Designing a minibinder against a GIY-YIG domain protein from an Acidobacteriota bacterium

Target sequence: MLNEIKSHNYTWSRSWIKFKAPNAEGVYSILDKEGKVIHIGKGNIRQRLLNHWNRENFTDEAIWDHGPAAFCFELTDRPADREAELIRELKPICRPPSHSKFPKFW

Starting binder sequence: NQELENETPAQRALRRRYMPIIRKLLKKGDAAVIRFTKAIAIATEDDESIEVHIALRAMDNVEDEKEARAKKGGSAAAAQ

Here is the predicted structure of the unmutated complex.
């Protein structure tokens, strides 16, 4: 199941997330209408995407401000490593905030 | 629910056939519509068929209306 995160984009809607997002561990991305990657994350794909939809995370307003239009996902047994690979490769507009509570002194 | 762009007569017939069923399932809840939609995807061998789009759009419309009413009601309460 290598690199399936690019194989198909689903409409960013609550119903499409409930219908297609697996209730399973993996990585996921949220994209704008031009296909630009807004956010990449990991965890239970369905639960995480629904949390973002419902603005349950502090940084979700930033995601919504960039106009999400699609999502995709990839099942993986190594979500942390895969997330890091995808963030390096795709450089999402919105970075995960938990590791940057203190910006590097500048 | 609006007609799809460039909807064929066959697609319109499918929409008209499924909407009454979908409306009944929506009264039972989202899980019922999702189960029905998954059955459609299996039967059509296409999880992005017009039938799937019809069902999911109907769910989204209901949720959009709920959110709009909650926001309008919350705004009215805050204004007082």
């Amino acid at each position: 199941m290598l690199n399936e995160i690019k194989s198909h984009n689903y409409t960013w809607s609550r119903s499409w997330i409930k219908f297609k997002a697996p209730n399973a561990e993996g990585v996921y991305s949220i994209l704008d209408k031009e296909g630009k990657v807004i956010h990449i994350g990991k965890g239970n794909i369905r639960q995480r995407l629904l949390n973002h939809w419902n603005r349950e995370n502090f940084t979700d307003e930033a995601i919504w401000d960039h106009g999400p239009a699609a999502f995709c996902f990839e099942l993986t047994d190594r979500p942390a490593d895969r997330e890091a690979e995808l963030i390096r490769e795709l450089k999402p507009i919105c970075r995960p905030p938990s590791h940057s509570k203190f910006p590097k002194f500048w | 629910n609006q007609e799809l762009e460039n909807e064929t007569p066959a697609q319109r017939a499918l929409r008209r056939r499924y909407m009454p069923i979908i409306r009944k399932l929506l009264k039972k809840g989202d899980a019922a519509v999702i189960r029905f939609t998954k059955a459609i995807a299996i039967a059509t061998e296409d999880d992005e068929s017009i039938e799937v789009h019809i069902a999911l759009r109907a769910m989204d419309n209901v949720e959009d209306e709920k959110e709009a009413r909650a926001k309008k009601g919350g705004s009215a309460a805050a204004a007082q």

The site on this GIY-YIG domain-containing protein is a helical stretch carrying R14, S15, W16, K18, F19 and K20, with H8, Y10 and S13 in the loop before it. It offers aromatic rings, serine hydroxyls and positive charges. The 80-residue binder meets it with its second helix, its third helix and the loop between them.

Every structure and outcome here comes from computation, and no affinity has been measured. Each mutant is built on and compared with the template, meaning the best design so far. All changes are in the binder.

Mutant 1. If L56→P is engineered into the binder, the target is predicted to find it a far looser partner. L56, in helix 3, lies against target S15, W16 and F19, and with proline there the complex has no reliable placement. Proline offers less hydrophobic reach and lacks the backbone NH that a helix needs, so the cause could be lost packing, a distorted helix or both. The starting design remains the template.

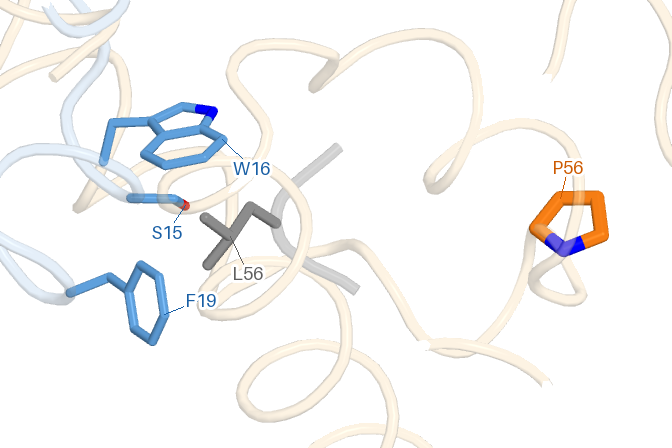
L56→P overlaid on the template's pose by target S15, W16 and F19, with the old side chain gray, the new one orange and target residues blue. In every panel, a dashed line is a polar contact in that particular model; a bond that most other predictions lack is treated as absent in the text.

Mutant 2. Introduce M59→E/E67→D and what you get is a large decline in predicted binding. In the template, M59 rests on target S15, while E67, farther along helix 3, has no lasting contact. The mutant finds no convincing binding mode. Putting a charge in place of methionine's nonpolar surface is the likelier cause, though the changes are not separated here. Neither is kept.

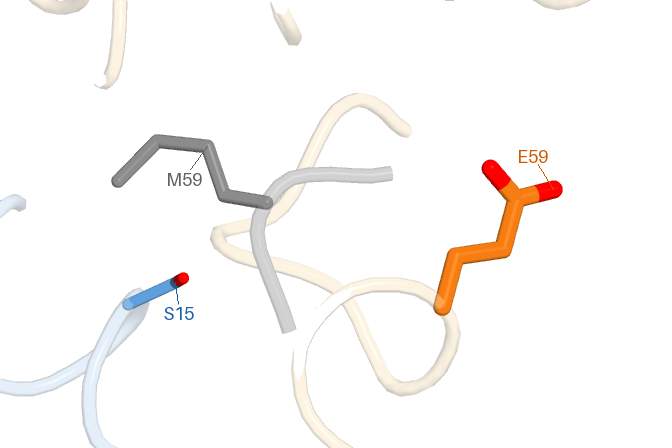
M59→E overlaid on the template's pose, beside target S15.

Mutant 3. For the M59→S variant, the modelled interface binds far worse. The contact with target S15 gives way to an uncertain placement of the whole binder, and the change is dropped. Serine is uncharged, so this loss needs no misplaced charge to explain it. Position 59 seems to need a sizeable, largely nonpolar side chain.

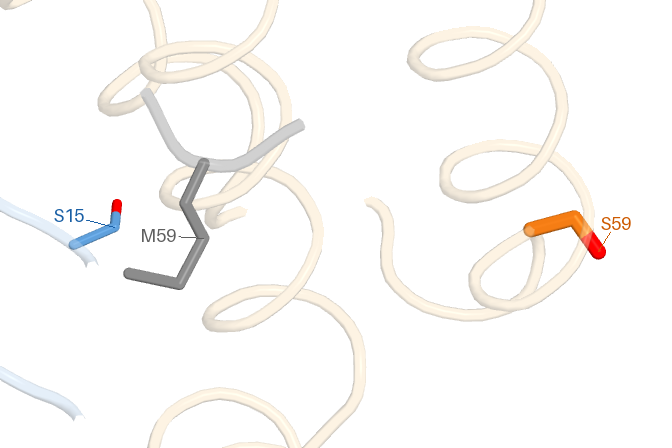
M59→S overlaid on the template's pose, beside target S15.

Mutant 4. E45→G has a large predicted effect on complex formation: a gain. Position 45 is in the loop between helices 2 and 3, and neither residue holds a steady contact with the target. Elsewhere, binder D30 now packs against target K18, E63 forms a salt bridge with that lysine, and K38 no longer sits near the like charge of target R46. Binder D47 gives up its packing on target K20, and D60 a backbone hydrogen bond to target S15. Glycine allows backbone angles that other residues resist and may let the helices settle better, but the contacts do not establish this. This mutant becomes the template.

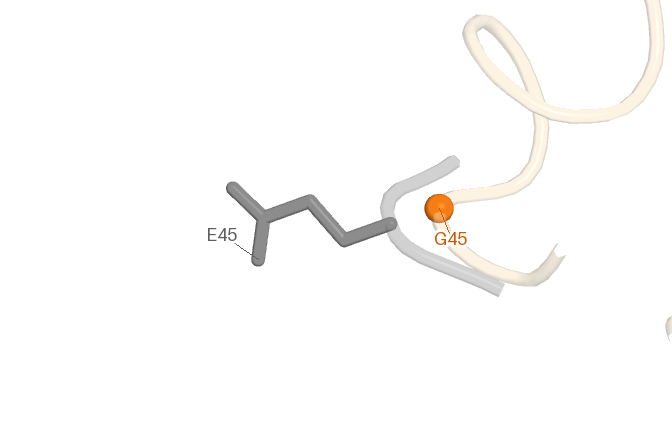
E45→G in the binder's loop, with no target residue near enough to be drawn.

Mutant 5. With D30→E built in, the target is expected to find the binder a looser partner. Both acids, on helix 2, pack against target K18 and form a salt bridge with it, so the contacts do not explain the decline. Glutamate's extra methylene may add flexibility where aspartate already reaches. D30 stays.

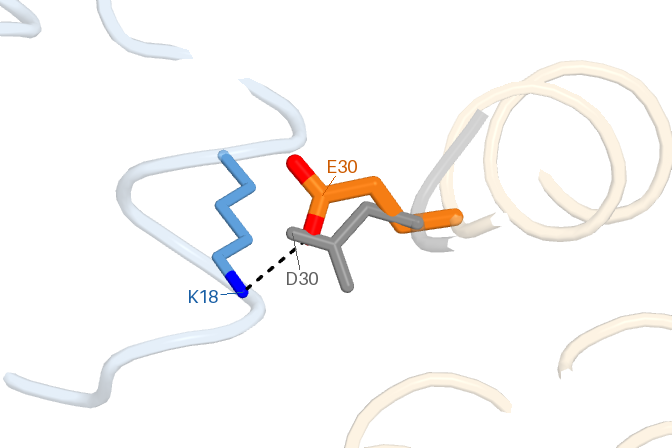
D30→E beside target K18.

Mutant 6. Introduce T37→V/E67→D and the result is an improvement in predicted binding. On helix 2, valine lies against target F19 as threonine did, with a methyl in place of the hydroxyl, which should suit an aromatic face. E67 has a salt bridge to target R14 in the current template, and aspartate preserves it. Valine offers the readier explanation, but neither change is tested alone. Both enter the template.

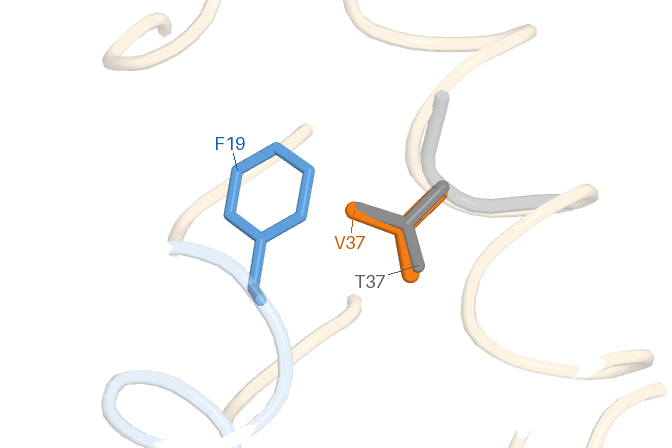
T37→V beside target F19.

Mutant 7. For the M59→F/E63→L variant, the interface is predicted to bind better. Phenylalanine keeps methionine's contact with target S15 and extends to K18. Leucine still lies along target R14 but gives up glutamate's salt bridges to R14 and K18, and binder V52 loses touch with target W16. Arginine and lysine have long hydrocarbon stems, and covering them may be worth more here than pairing with their charged tips. The two helix 3 changes share the credit and are both carried forward.

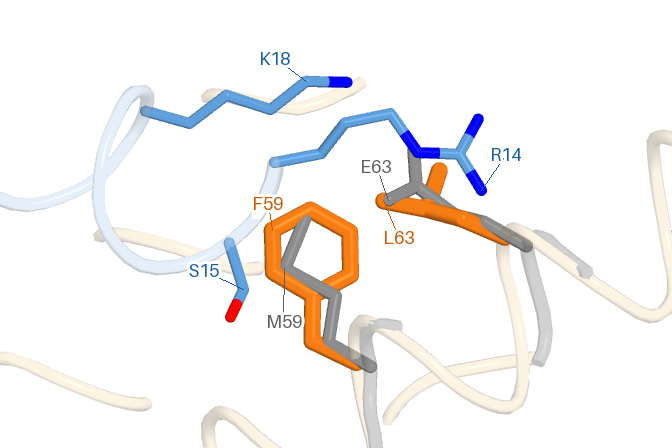
M59→F/E63→L with target R14, S15 and K18.

Mutant 8. The computed consequence of L56→D/D60→Y for complex formation is a large loss. In the template, L56 packs against target S15, W16 and F19 and makes a backbone hydrogen bond to S15. D60, one turn along, hydrogen-bonds to target S13 and S15. The mutant has no dependable pose. It puts a charge against aromatic rings and a bulky ring into a close polar fit, and either could be enough. The template stands.

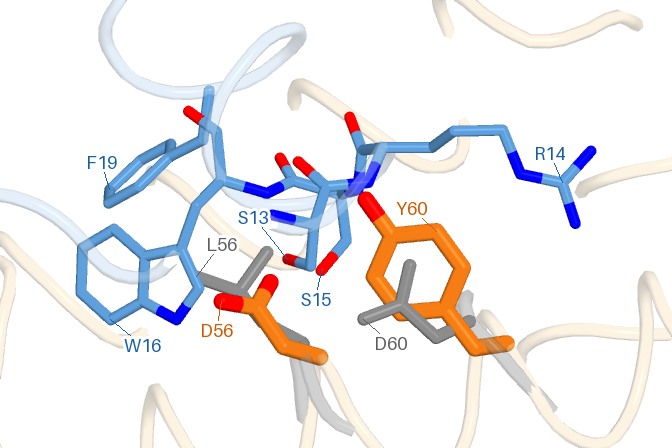
L56→D/D60→Y overlaid on the template's pose, with target S13, R14, S15, W16 and F19.

Mutant 9. If V37→L/L56→F is engineered in, the target is predicted to meet a far looser partner. V37 and L56 both touch target F19 in the template, and enlarging them together leaves the binder without a credible placement. Both replacements are hydrophobic, which suggests crowding around that ring, though the responsible change cannot be singled out. Neither is retained.

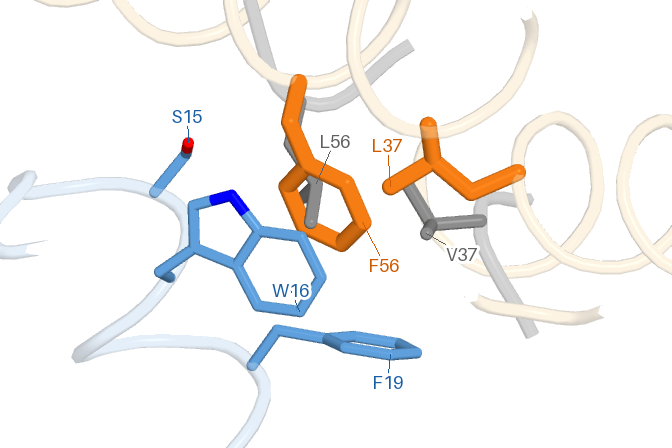
V37→L/L56→F with target S15, W16 and F19.

Mutant 10. Introduce E48→I/F59→H and predicted binding declines. In the loop, isoleucine maintains contact with target W16 but cannot make glutamate's hydrogen bond to target H8. Histidine at 59 stays on target S15 and adds a hydrogen bond to it, but no longer packs on K18. Binder D60 also gains hydrogen bonds involving the backbone at target R14 and S15. The new bonds apparently do not repay what is lost at H8 and K18, and the template is unchanged.

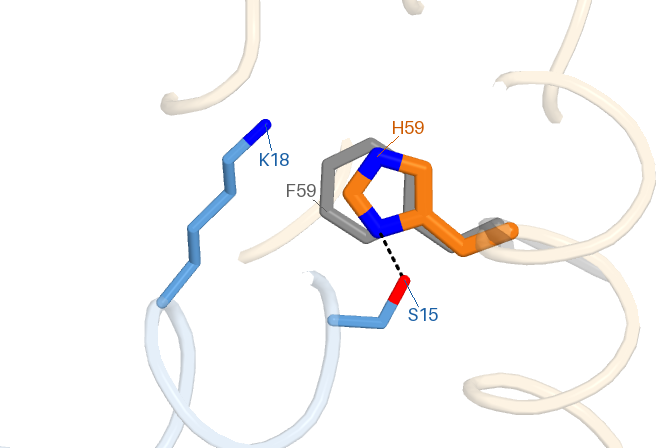
F59→H with target S15 and K18.

Mutant 11. For the D60→M/L63→A variant, the modelled interface binds far worse. Methionine lies against target S13, R14 and W53, but aspartate's hydrogen bonds to S13 and S15 are gone. Alanine only grazes target R14, which leucine covered, and binder E48 comes away from target W16. Fresh packing seems a poor substitute for the serine bonds, although the shortened residue at 63 may contribute too. Both changes are discarded.

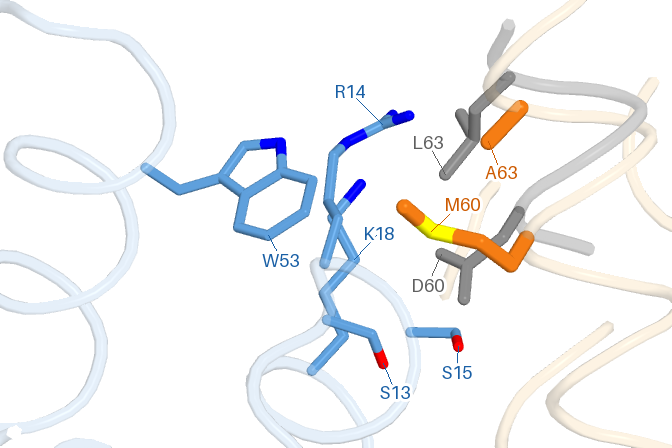
D60→M/L63→A with target S13, R14, S15, K18 and W53.

Mutant 12. I34→A/D60→Q brings a large predicted loss in complex formation. I34, on helix 2, spans target K18 and F19, whereas alanine just brushes F19. Glutamine at 60 bonds to the backbone of target R14 and S15 but loses the bonds to the serine side chains. Binder L63 picks up packing on target K18 and a backbone hydrogen bond to R14, while D47 and V52 leave F19. Uncovering that ring and rearranging the serine bonds are both plausible costs. The template stays as it is.

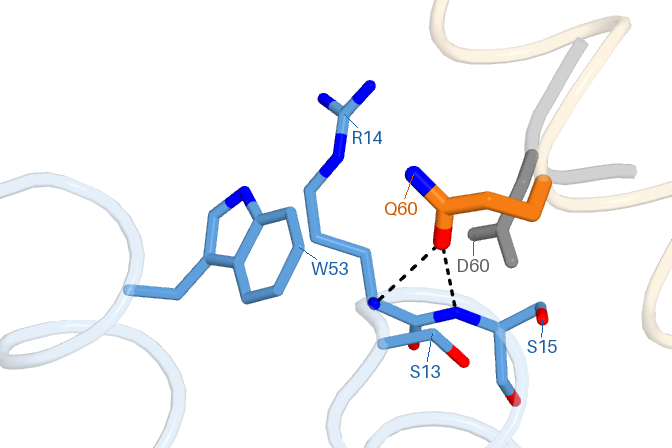
D60→Q with target S13, R14, S15 and W53.

Mutant 13. Engineer L63→H into the binder and the target is expected to find it a looser partner. Histidine keeps leucine's contact with target R14, adds packing on S15 and K18, and hydrogen-bonds to K18. Contacts alone therefore do not account for the result. A polar ring may be costlier to bury between these basic side chains than leucine is. L63 stays.

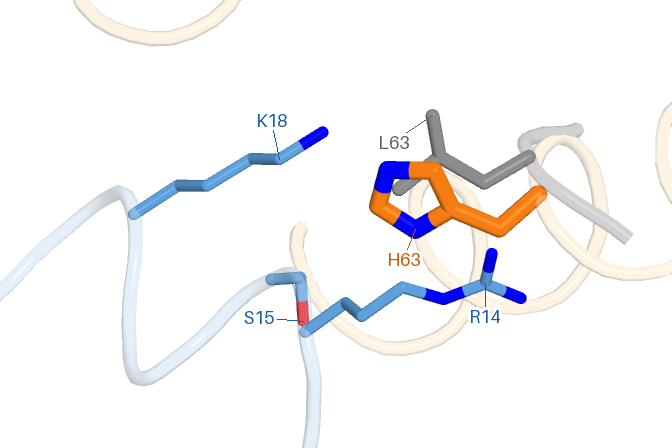
L63→H with target R14, S15 and K18.

Mutant 14. Introduce D47→L/E48→S and you get a decline in computed binding. D47 packs on target F19 and forms a salt bridge with K20, while leucine only skims W16, F19 and K20. Serine at 48 makes no lasting contact, giving up glutamate's hydrogen bond to target H8 and its packing on W16. The loop's acids appear to anchor this edge of the site, though their separate shares are unknown. The template keeps both.

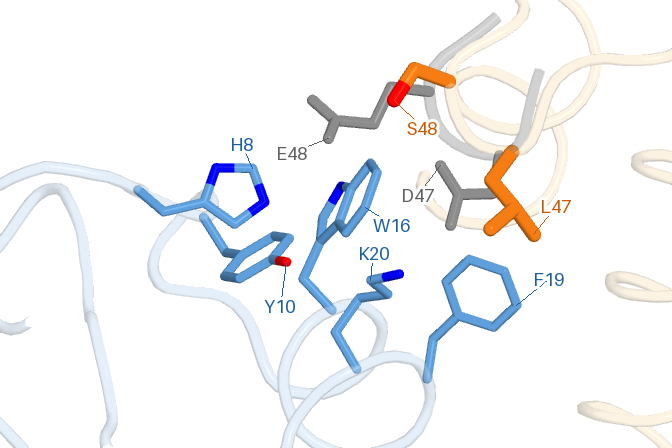
D47→L/E48→S with target H8, Y10, W16, F19 and K20.

Mutant 15. For the D60→Y variant, the interface is predicted to bind far worse. Aspartate's hydrogen bonds to target S13 and S15 are replaced by no trustworthy arrangement at all, and the change is dropped. Tyrosine is thus sufficient for the kind of loss seen in mutant 8, which leaves the effect of L56→D unresolved. Together with the methionine and glutamine mutants, this points to a need for a short hydrogen-bond acceptor at 60.

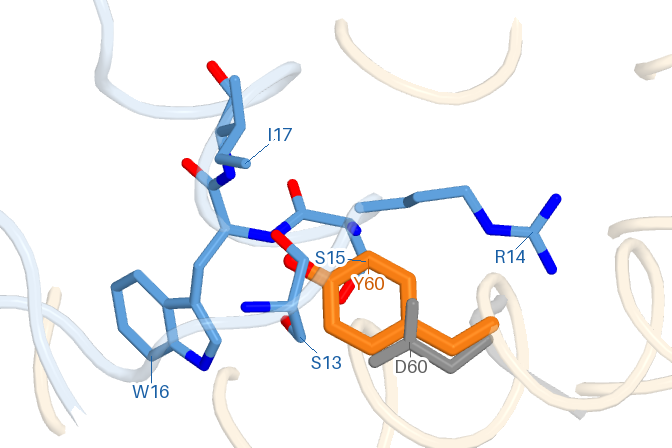
D60→Y overlaid on the template's pose, with target S13, R14, S15, W16 and I17.

Mutant 16. The predicted consequence of K38→E/V52→F for the complex is a large loss. On helix 2, glutamate packs against target F19, which lysine hardly reached. On helix 3, phenylalanine touches target W16 as well as valine's partner, F19. Binder D60 gains a bond to the backbone of target R14 and L63 gains contact with K18, but D47 leaves F19 and E48 leaves W16. The larger ring may displace the loop, or the new acid may sit poorly against F19. Neither change is kept.

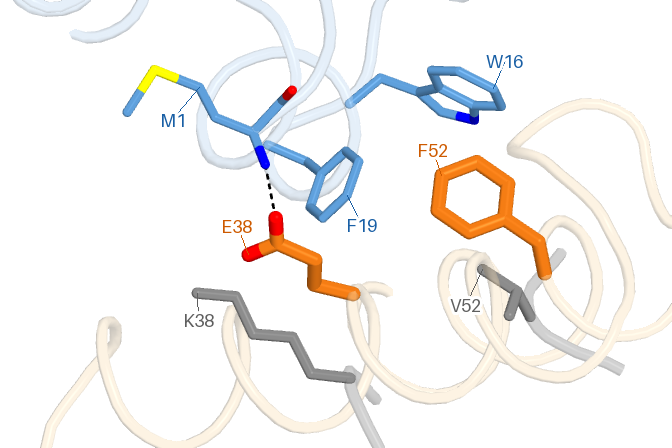
K38→E/V52→F with target M1, W16 and F19.

Mutant 17. If K38→E/V52→P is built in, the target is predicted to find a far looser partner. The binder shifts on the site, so that E38 hydrogen-bonds to target S15, away from lysine's place by F19. Proline retains only a trace of valine's contact with F19. Binder E48 loses target W16, and D64 loses its salt bridge to target R14. Proline may disturb helix 3, but K38→E is common to this mutant and the previous one and could contribute to both outcomes. The template is retained.

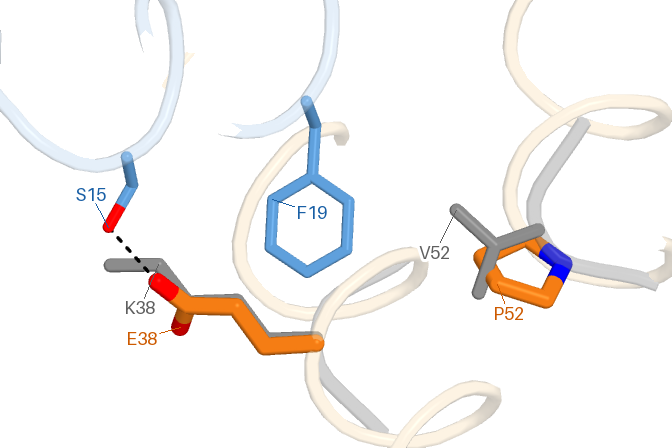
K38→E/V52→P with target S15 and F19, the old binder overlaid on the new pose.

Mutant 18. Introduce I34→K/F59→A and what you get is a large decline in modelled binding. Lysine at 34 still touches target F19, but loses K18 and brings a positive charge close to target R46. Alanine at 59 scarcely reaches target S15 and also loses K18. Binder D47 and V52 come off F19 as well. Charge repulsion and lost hydrophobic cover may both be at work, and neither change is adopted.

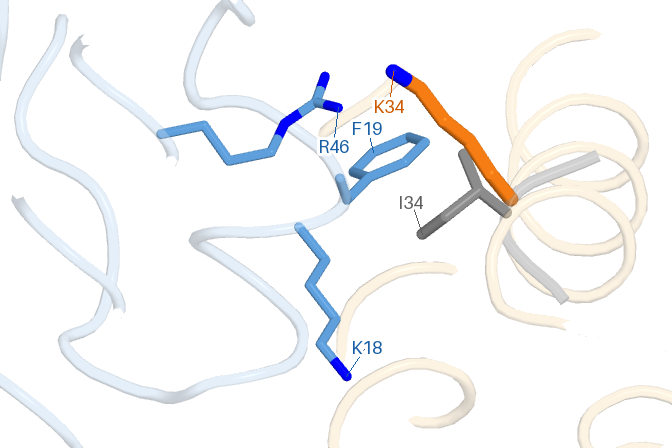
I34→K with target K18, F19 and R46.

The best design overall is mutant 7, which carries T37→V/E45→G/M59→F/E63→L/E67→D. It has a confidently modelled interface and is predicted to bind far better than the starting design.

Final binder sequence: NQELENETPAQRALRRRYMPIIRKLLKKGDAAVIRFVKAIAIATGDDESIEVHIALRAFDNVLDEKDARAKKGGSAAAAQ

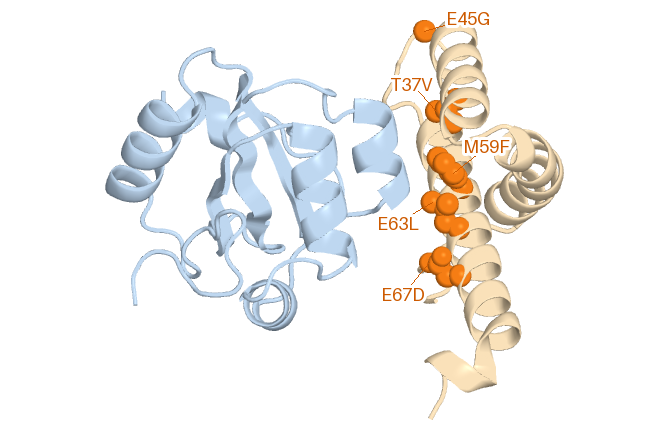
The whole final complex, with the target pale blue, the binder pale orange and the side chains that differ from the start as orange spheres.

The predictions favor a fitted hydrophobic core around target W16 and F19, with binder L56 at its center, I34, V37 and V52 against F19, and H53 against W16. They also favor large nonpolar side chains on helix 3, with F59 over target S15 and K18 and L63 along R14. The key polar position is binder D60, whose short carboxylate bonds to target S13 and S15.

Around the rim, the favored design uses acids: D30 for target K18, D47 for K20, E48 for H8, and D64 and D67 for R14. Glycine is strongly favored over glutamate at loop position 45, even without a steady contact of its own.

The clearest things to avoid, from single changes, are proline at 56, serine at 59 and tyrosine at 60, and to a lesser degree glutamate at 30 and histidine at 63. Paired changes also argue against added bulk around target F19, alanine or lysine at 34, an acid at 38 and removal of the loop acids at 47 and 48. Extra hydrogen bonds or packing contacts do not by themselves make a design better in these predictions.